# Sequence changes across the interface of a helical minibinder and a bacterial MutT-like protein

## Sequences and site

The target is a MutT-like protein from Bacteria, possibly one domain of a longer chain. The binder is a 63-residue minibinder built from three helices.

Target sequence: MPPFRLSAGILLYRRRRGTLQVFLVHPGGPFWAARDLGAWQIPKGAVEPGEQPPEAARREFREELGSEAEGPLEPLGRIRQSGGKWVEAYALAGDLDPAGIVSNQSEMEWPPRSGKTIFIPEVDRADWFTIDTARAKMLASQRPLLDRLERLAGA

Starting binder sequence: MNKLTPREFVREFFKMFKELGFLDDDLEVLKEVVLEEFYKYFGANYDEEEIKKIIKEVYEEFQ

Backbone model:
């Protein structure tokens, strides 16, 4: 059993007219609906037993976005989330239409013991952002990935 | 019918967020979200600083 929880994820990027852009996702449901800044993140998920981090990153990309993550992954290293959780991140050059996203929904009872059912999409929207805008949109713990991408891509 | 205690409610919230993959590393954002749901469930007759302390303690349980 690993001493930490490990997730893996993909920072999809492109250049448009010389400008570096990144693709981020926003969590669905009522709890995040009014929150934009600081709520966006890379698509990611837990690395399963017997799975390698790049393998997990591609699987989670497909599961969250409905599209295959094709092409070479470039390591961006790890970032630490609160509580000793780690994310192994990879850069991928590519393009993706945010309007074509297909995300799973979760169904659960909320409030507790209320008998009420709510439906929460895992991702409710996705978009391309310049690095400066992405820095404001992203979870604080993931912001170092933007600096690492800029170094990789020769910003 | 059976109301949760404040601490039990906060635990159920974090259980839900963990299942959804929403349990992230920004405790201050989580406090705002949890407090909003807390007041919907219990009403406003609670010491907010005491509830924030409970939120922090439970958050640490999930780390």
């Amino acid at each position: 059993m690993p001493p930490f929880r490990l997730s893996a994820g993909i920072l999809l990027y492109r250049r448009r007219r010389g400008t570096l852009q990144v693709f981020l996702v926003h969590p669905g449901g009522p709890f995040w609906a009014a929150r934009d800044l600081g709520a966006w993140q890379i698509p990611k998920g837990a690395v399963e037993p017997g799975e390698q981090p790049p393998e997990a990153a591609r699987r989670e990309f497909r599961e969250e976005l409905g599209s295959e993550a094709e092409g070479p992954l470039e390591p961006l290293g790890r970032i630490r989330q609160s509580g000793g959780k780690w994310v192994e991140a990879y850069a991928l050059a590519g393009d993706l239409d945010p309007a074509g996203i297909v995300s799973n929904q979760s169904e659960m009872e909320w409030p507790p013991r209320s008998g009420k059912t709510i439906f929460i999409p895992e991702v409710d929207r996705a978009d391309w952002f310049t690095i400066d805008t992405a820095r404001a949109k992203m979870l604080a713990s993931q912001r170092p990935l933007l600096d690492r991408l800029e170094r990789l891509a020769g910003a | 019918m059976n109301k949760l205690t404040p601490r039990e409610f906060v635990r159920e919230f974090f259980k839900m967020f963990k299942e959804l993959g929403f349990l992230d590393d920004d405790l201050e954002v989580l406090k705002e979200v949890v407090l909003e749901e807390f007041y919907k469930y219990f009403g406003a007759n609670y010491d907010e600083e005491e509830i924030k302390k409970i939120i922090k303690e439970v958050y640490e349980e999930f780390q």

Every structure and every outcome below is computed, not measured: a structure prediction model scores its own modelled interface, and the effect of each swap is read from that score.

The target site has a greasy centre and a polar rim. F31, W32, M108, W110 and I120 supply most of the greasy surface, with P27 and P30 beside them. Around it lie the basic residues R35, K44, K85 and R113, the acidic E107 and E122, and a stretch from L139 to S141 that offers backbone and hydroxyl groups.

In the starting design, binder helix 1 lays F9, F13, M16, F17 and L20 over the greasy centre. The loop that follows, residues 22 to 26, reaches P27, W32, S82 and S141. Helix 2 adds V29 against W32, a salt bridge from E32 to R35, and E37 beside F31 and W110.

## The first loop and its neighbouring helices

Trial 1 combines D25→A, E37→L and Y41→L. In the starting design, D25 hydrogen-bonds to S82 through its backbone and to S141 through its side chain. E37 touches F31 and hydrogen-bonds to W110, while Y41 rests on P111. Predicted affinity falls sharply, and the starting design remains the parent sequence. The model settles on no reliable placement for the variant, so its new contacts cannot be read. All three swaps remove polar groups, which may contribute, but their effects cannot be separated.

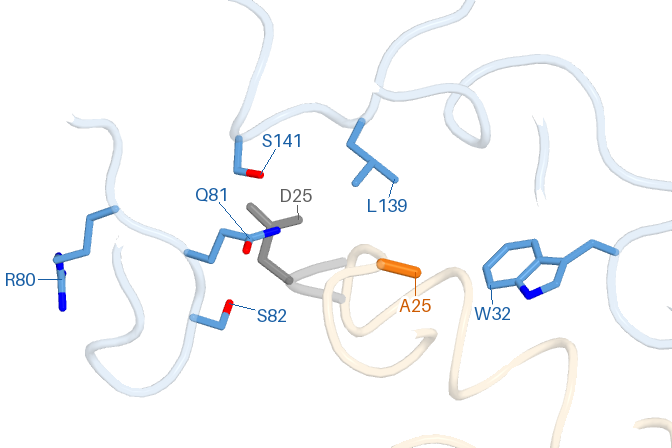
D25→A laid onto the earlier design's pose, near target residues W32, S82, L139 and S141, with the old side chain in gray, the new one in orange and the target in blue. Each close-up shows one of several predicted models, with close polar atoms joined by dashes; a bond that most other predictions lack is treated as absent in the text.

Trial 2 combines F13→A, F22→N and D25→F. F13 packs against F31 and W110, F22 against P27, W32 and I120, and D25 makes the bonds described above. The variant is superior by the score and becomes the parent sequence. F25 now lies against P27, W32, Q41 and L139 and keeps the backbone bond to S82; N22 hydrogen-bonds to W32; A13 still meets F31. A large aromatic ring probably suits the greasy surface around residue 25, though the three swaps share the credit.

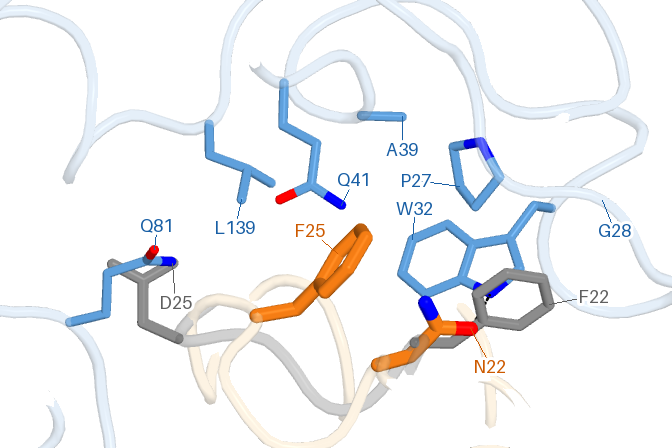
D25→F and F22→N, with target residues P27, W32, Q41 and L139 among those drawn.

Trial 3 makes one swap, L27→W, at the start of helix 2. L27 has a single listed contact, a backbone hydrogen bond to S82. Predicted binding is stronger, and W27 is carried forward. The tryptophan makes only marginal contact with S82, so the contacts do not explain the gain.

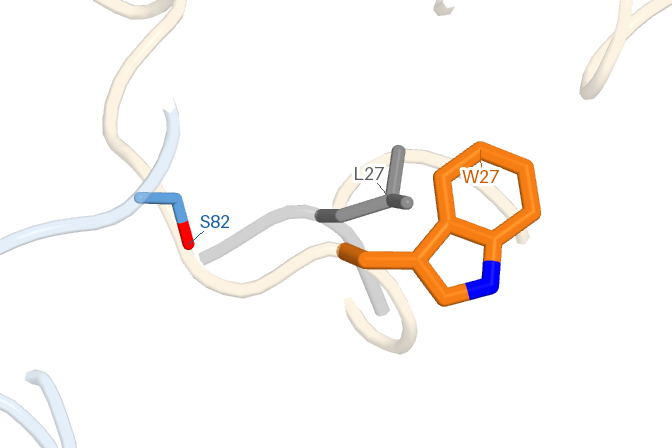
L27→W, with target residue S82.

## Helix 1 and the loop that follows it

Trial 4 combines E12→R, N22→M and F25→I. E12 sits against P112, N22 bonds to and packs against W32, and F25 covers P27, W32, Q41 and L139. The set is predicted to be harmless, with no clear change, and the parent sequence stays. R12 gains a salt bridge with E109 but sits near the like-charged R113. M22 spreads over P27, G28 and W32, while I25 keeps only W32. Gains at one position may offset losses at another.

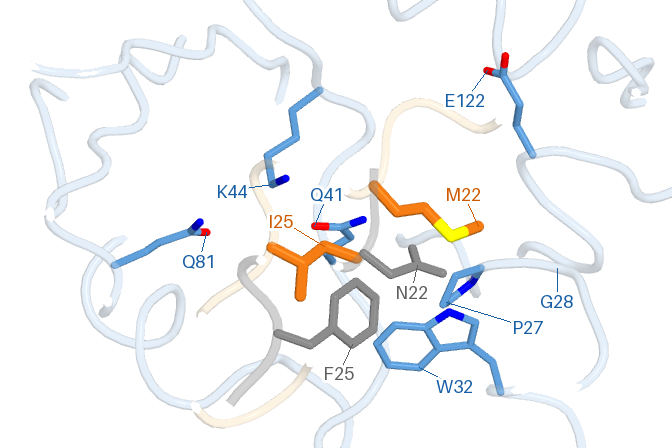
F25→I and N22→M, with target residues P27, G28, W32 and Q41 among those drawn.

Trial 5 combines F17→E, L20→F and E37→I. F17 packs against F31 and W32, L20 against M108 and I120, and E37 against F31. This variant is far inferior by the score and is dropped. E17 stays beside F31 and W32 and adds a hydrogen bond to W32, F20 adds S106 to its contacts, and I37 still touches F31, but N22 loses W32. A charge placed against two aromatic residues is a plausible cost, though the other swaps may matter as much.

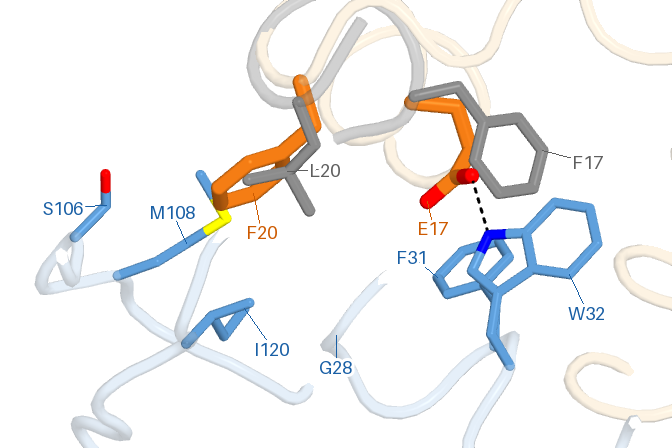
L20→F and F17→E, with target residues F31, W32, S106, M108 and I120 among those drawn.

Trial 6 combines E19→Q, D24→S and F25→R. E19 packs against M108, D24 forms a salt bridge with K44 and also touches Q81 and K85, and F25 holds its greasy contacts. Predicted binding is weaker, so the parent sequence is kept. S24 touches only K85. R25 gives up Q41 and the backbone bond to S82, though its side chain now bonds to the backbone of A39. Losing the negative charge at 24 beside two lysines probably hurts, but the trial does not isolate it.

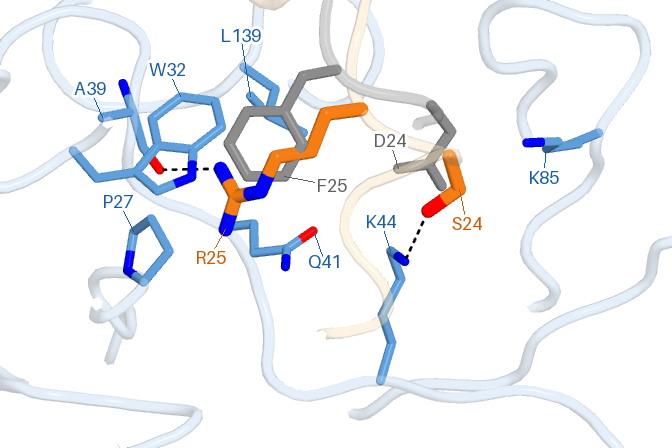
F25→R and D24→S, with target residues P27, W32, K44, K85 and L139 among those drawn.

Trial 7 tests M16→I alone. M16 lies at the centre of helix 1's contact face, touching P30, F31, M108, W110 and I120. The swap is predicted to be very harmful and is not carried forward. I16 reaches only M108 and W110, probably because its side chain is shorter and branched.

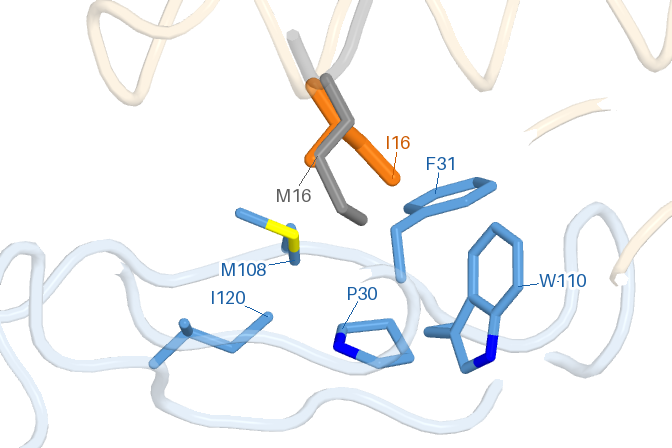
M16→I, with target residues P30, F31, M108, W110 and I120.

Trial 8 tests F25→A alone, removing the ring that covers P27, W32, Q41 and L139. Predicted affinity falls, and F25 stays. A25 touches only W32, and the backbone bond to S82 is gone. The likely reason is size: alanine is too small to cover this surface.

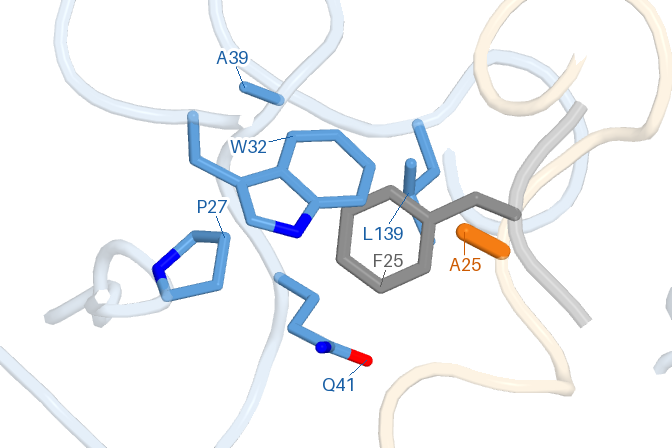
F25→A, with target residues P27, W32, A39, Q41 and L139.

Trial 9 combines M16→F, L20→E and N22→E. M16 and L20 both pack into the greasy centre, and N22 bonds to W32. The result is inferior by the score, and the parent sequence stands. F16 holds F31, M108 and I120 but not P30 or W110. E20 trades its contacts with M108 and I120 for a hydrogen bond to S106, while E22 keeps W32. A charged group in leucine's greasy setting is a reasonable suspect, and the trial leaves F16 itself unjudged.

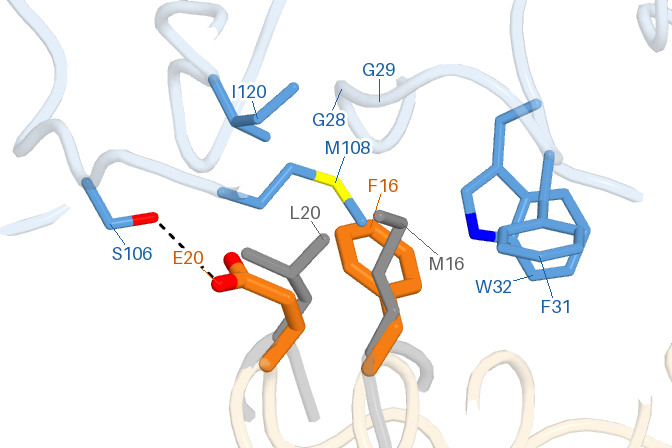
M16→F and L20→E, with target residues F31, S106, M108 and I120 among those drawn.

## The N-terminal end and helix 2

Trial 10 combines N2→K, L4→M and E37→N. N2 only grazes R113, L4 packs against P112 and R113, and E37 against F31. The score shows no clear change, so the swaps are predicted to be harmless and are not adopted. K2 and M4 keep the contacts of the residues they replace, and N37 adds a side-chain hydrogen bond to the backbone of F31. Similar contacts at all three positions fit the flat result.

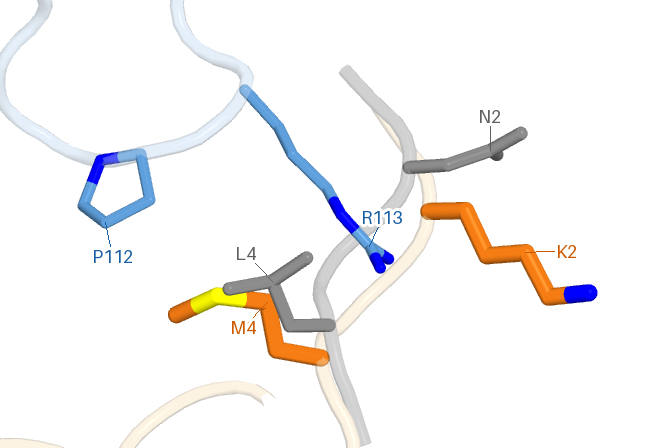
L4→M and N2→K, with target residues P112 and R113.

Trial 11 combines L20→I, V29→I and V33→I. L20 packs against M108 and I120, V29 against W32 and R35, and V33 against F31, W32 and R35. Predicted binding is much weaker, and the parent sequence is unchanged. I20 and I33 keep their contacts, I29 loses R35, and E8 loses its salt bridge with R113. These modest shifts do not fully account for so large a drop.

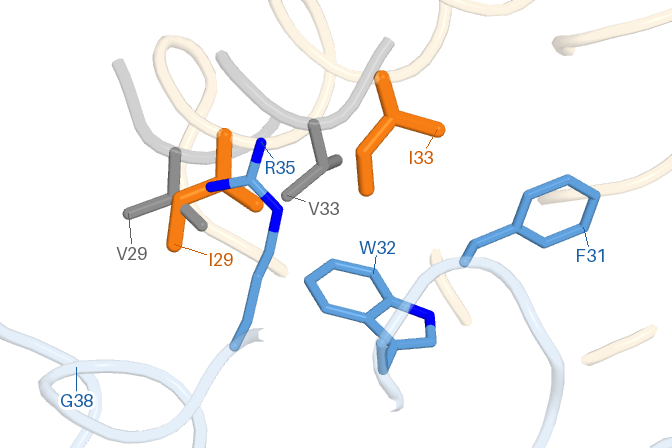
V33→I and V29→I, with target residues F31, W32, R35 and G38.

## The loop aspartate and the end of helix 1

Trial 12 tests D26→N alone. The side chain of D26 hydrogen-bonds to the backbone of A140. This one swap is predicted to be very harmful, and D26 is retained. N26 loses that bond and merely grazes S82, and F25 loses its backbone bond to S82 as well. Asparagine is similar in size but uncharged, so the aspartate's charge probably matters here.

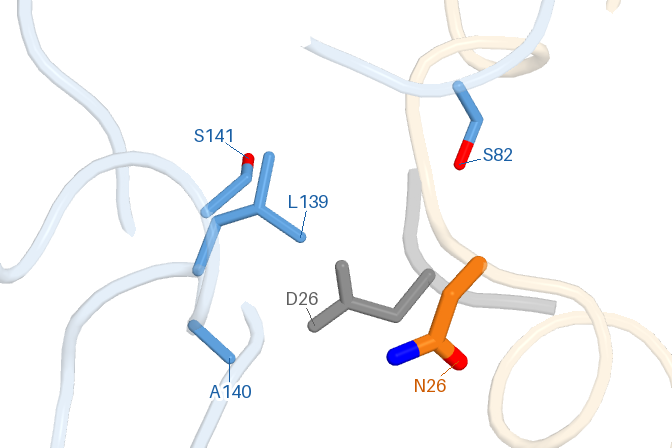
D26→N, with target residues S82, L139, A140 and S141.

Trial 13 tests L20→Y alone, at the leucine that meets M108 and I120. By the score the variant is far inferior, and L20 stays. Y20 hydrogen-bonds to the backbone of E107 and still packs against M108, but I120 is lost. The added polar contact apparently does not repay the lost greasy one.

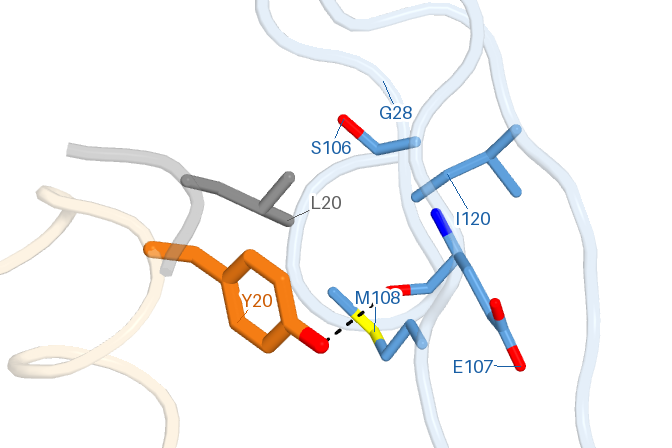
L20→Y, with target residues S106, E107, M108 and I120 among those drawn.

Trial 14 combines M16→F, E19→K and E36→A. M16 has its five greasy contacts, E19 packs against M108, and E36 touches nothing on the target. Predicted affinity rises, and all three swaps enter the parent sequence. F16 covers G29, P30, F31, M108 and I120. K19 keeps M108 and adds a side-chain hydrogen bond to the backbone of E107. A positive charge probably suits this acidic neighbourhood better than a negative one, though the trial cannot divide the credit.

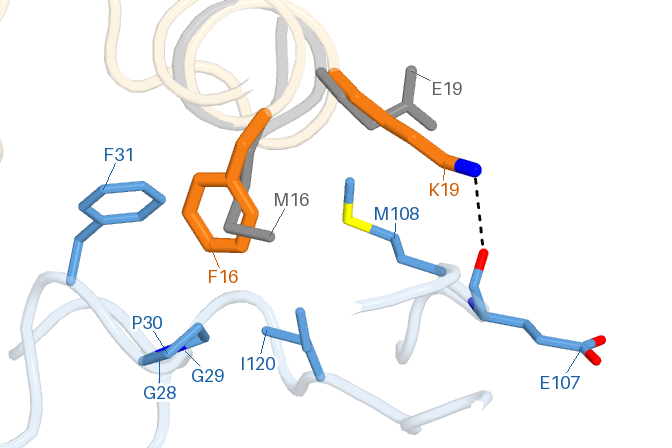
M16→F and E19→K, with target residues P30, F31, E107, M108 and I120 among those drawn.

Trial 15 combines N2→S, K19→F and L20→I. N2 grazes R113, K19 makes the contacts just described, and L20 in this parent sequence packs against S106. Predicted affinity drops steeply, and the variant is set aside. F19 touches only S106, I20 makes marginal contact with S106 and I120, and S2 is no different from N2. Losing the lysine's polar contact is a likely part of the cost, with I20 possibly adding to it.

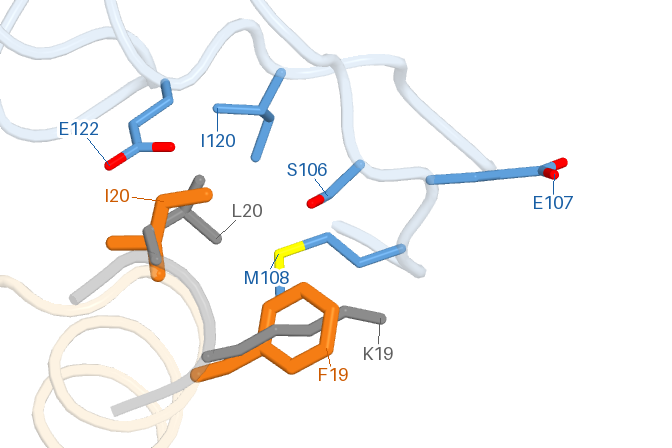
K19→F and L20→I, with target residues S106, E107, M108, I120 and E122.

## The loop and helix 2 together

Trial 16 combines N22→F, F25→L and E37→K. N22 bonds to W32, F25 covers P27, W32, Q41 and L139, and E37 packs against F31. The set is predicted to be very harmful, and the parent sequence holds. F22 packs against P27, G28 and W32, and K37 reaches P30, F31 and W110, yet L25 keeps only W32 and L139. The smaller side chain at 25 may contribute, but these contacts do not settle which swap is responsible.

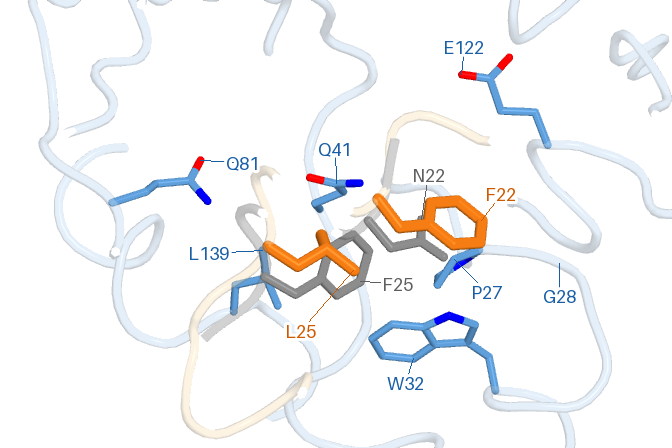
F25→L and N22→F, with target residues P27, G28, W32, Q41 and L139 among those drawn.

## Position 20 and the loop after helix 2

Trial 17 tests L20→M alone, where L20 packs against S106. The swap is predicted to be helpful, and M20 joins the parent sequence. It reaches S106, M108, I120 and E122. Methionine is long, flexible and unbranched, which probably lets it follow this surface more closely.

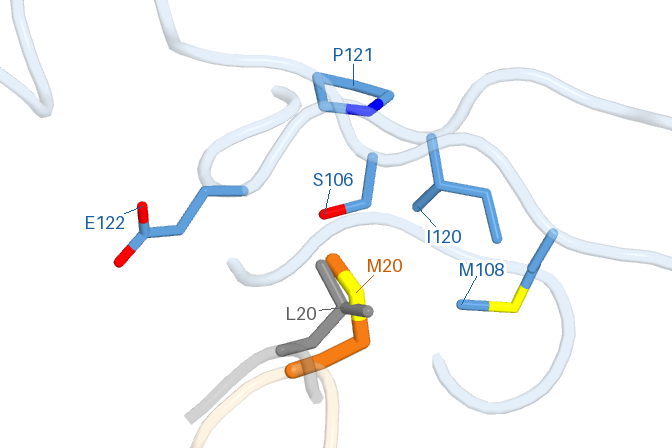
L20→M, with target residues S106, M108, I120, P121 and E122.

Trial 18 tests N45→G alone, in a loop with no steady contact to the target. The score barely distinguishes the two, so the swap is predicted to be harmless and N45 stays. G45 makes no target contact either, which fits the result.

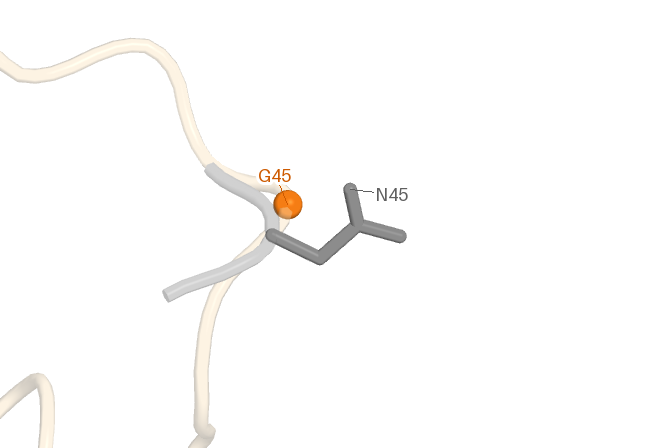
N45→G, with no target residue close enough to be drawn.

## The overall best design

The best design is the parent sequence that trial 17 produces. It differs from the start by F13→A, M16→F, E19→K, L20→M, F22→N, D25→F, L27→W and E36→A, and its predicted binding is far stronger than the starting design's.

Final binder sequence: MNKLTPREFVREAFKFFKKMGNLDFDWEVLKEVVLAEFYKYFGANYDEEEIKKIIKEVYEEFQ

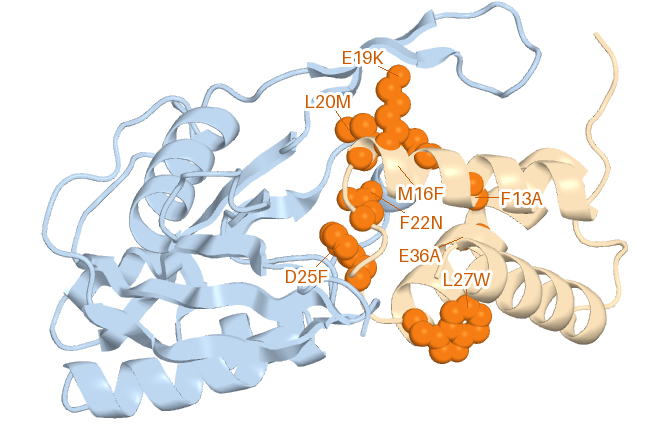
The whole final complex, with the target in pale blue, the binder in pale orange and the side chains that differ from the start as orange spheres.

## What this target wants from a binder

The predictions favor a greasy helix 1 face against F31, M108 and I120. Position 16 needs a long or large side chain: isoleucine alone is heavily penalized, while phenylalanine appears in one better and one worse combination. Position 20 favors methionine. Tyrosine alone does badly there, and isoleucine, phenylalanine and glutamate appear only in losing sets. Lysine at 19 looks well placed beside E107, though its benefit is not isolated.

In the loop, phenylalanine at 25 is favored over alanine in a direct test, and it covers P27, W32 and L139. The clearest polar requirement is the aspartate at 26, beside A140 and S141; even asparagine is a poor substitute. An aspartate at 24 is worth keeping near K44 and K85, on weaker evidence. Asparagine at 22 serves well against W32, but it was never tested alone.

On helix 2, tryptophan at 27 is favored for reasons the contacts do not show. Leucine, isoleucine and lysine at 37 appear only in losing combinations, so the existing glutamate is the cautious choice. What the predictions advise against most clearly is shortening the side chains at 16 and 25 or removing the charge at 26.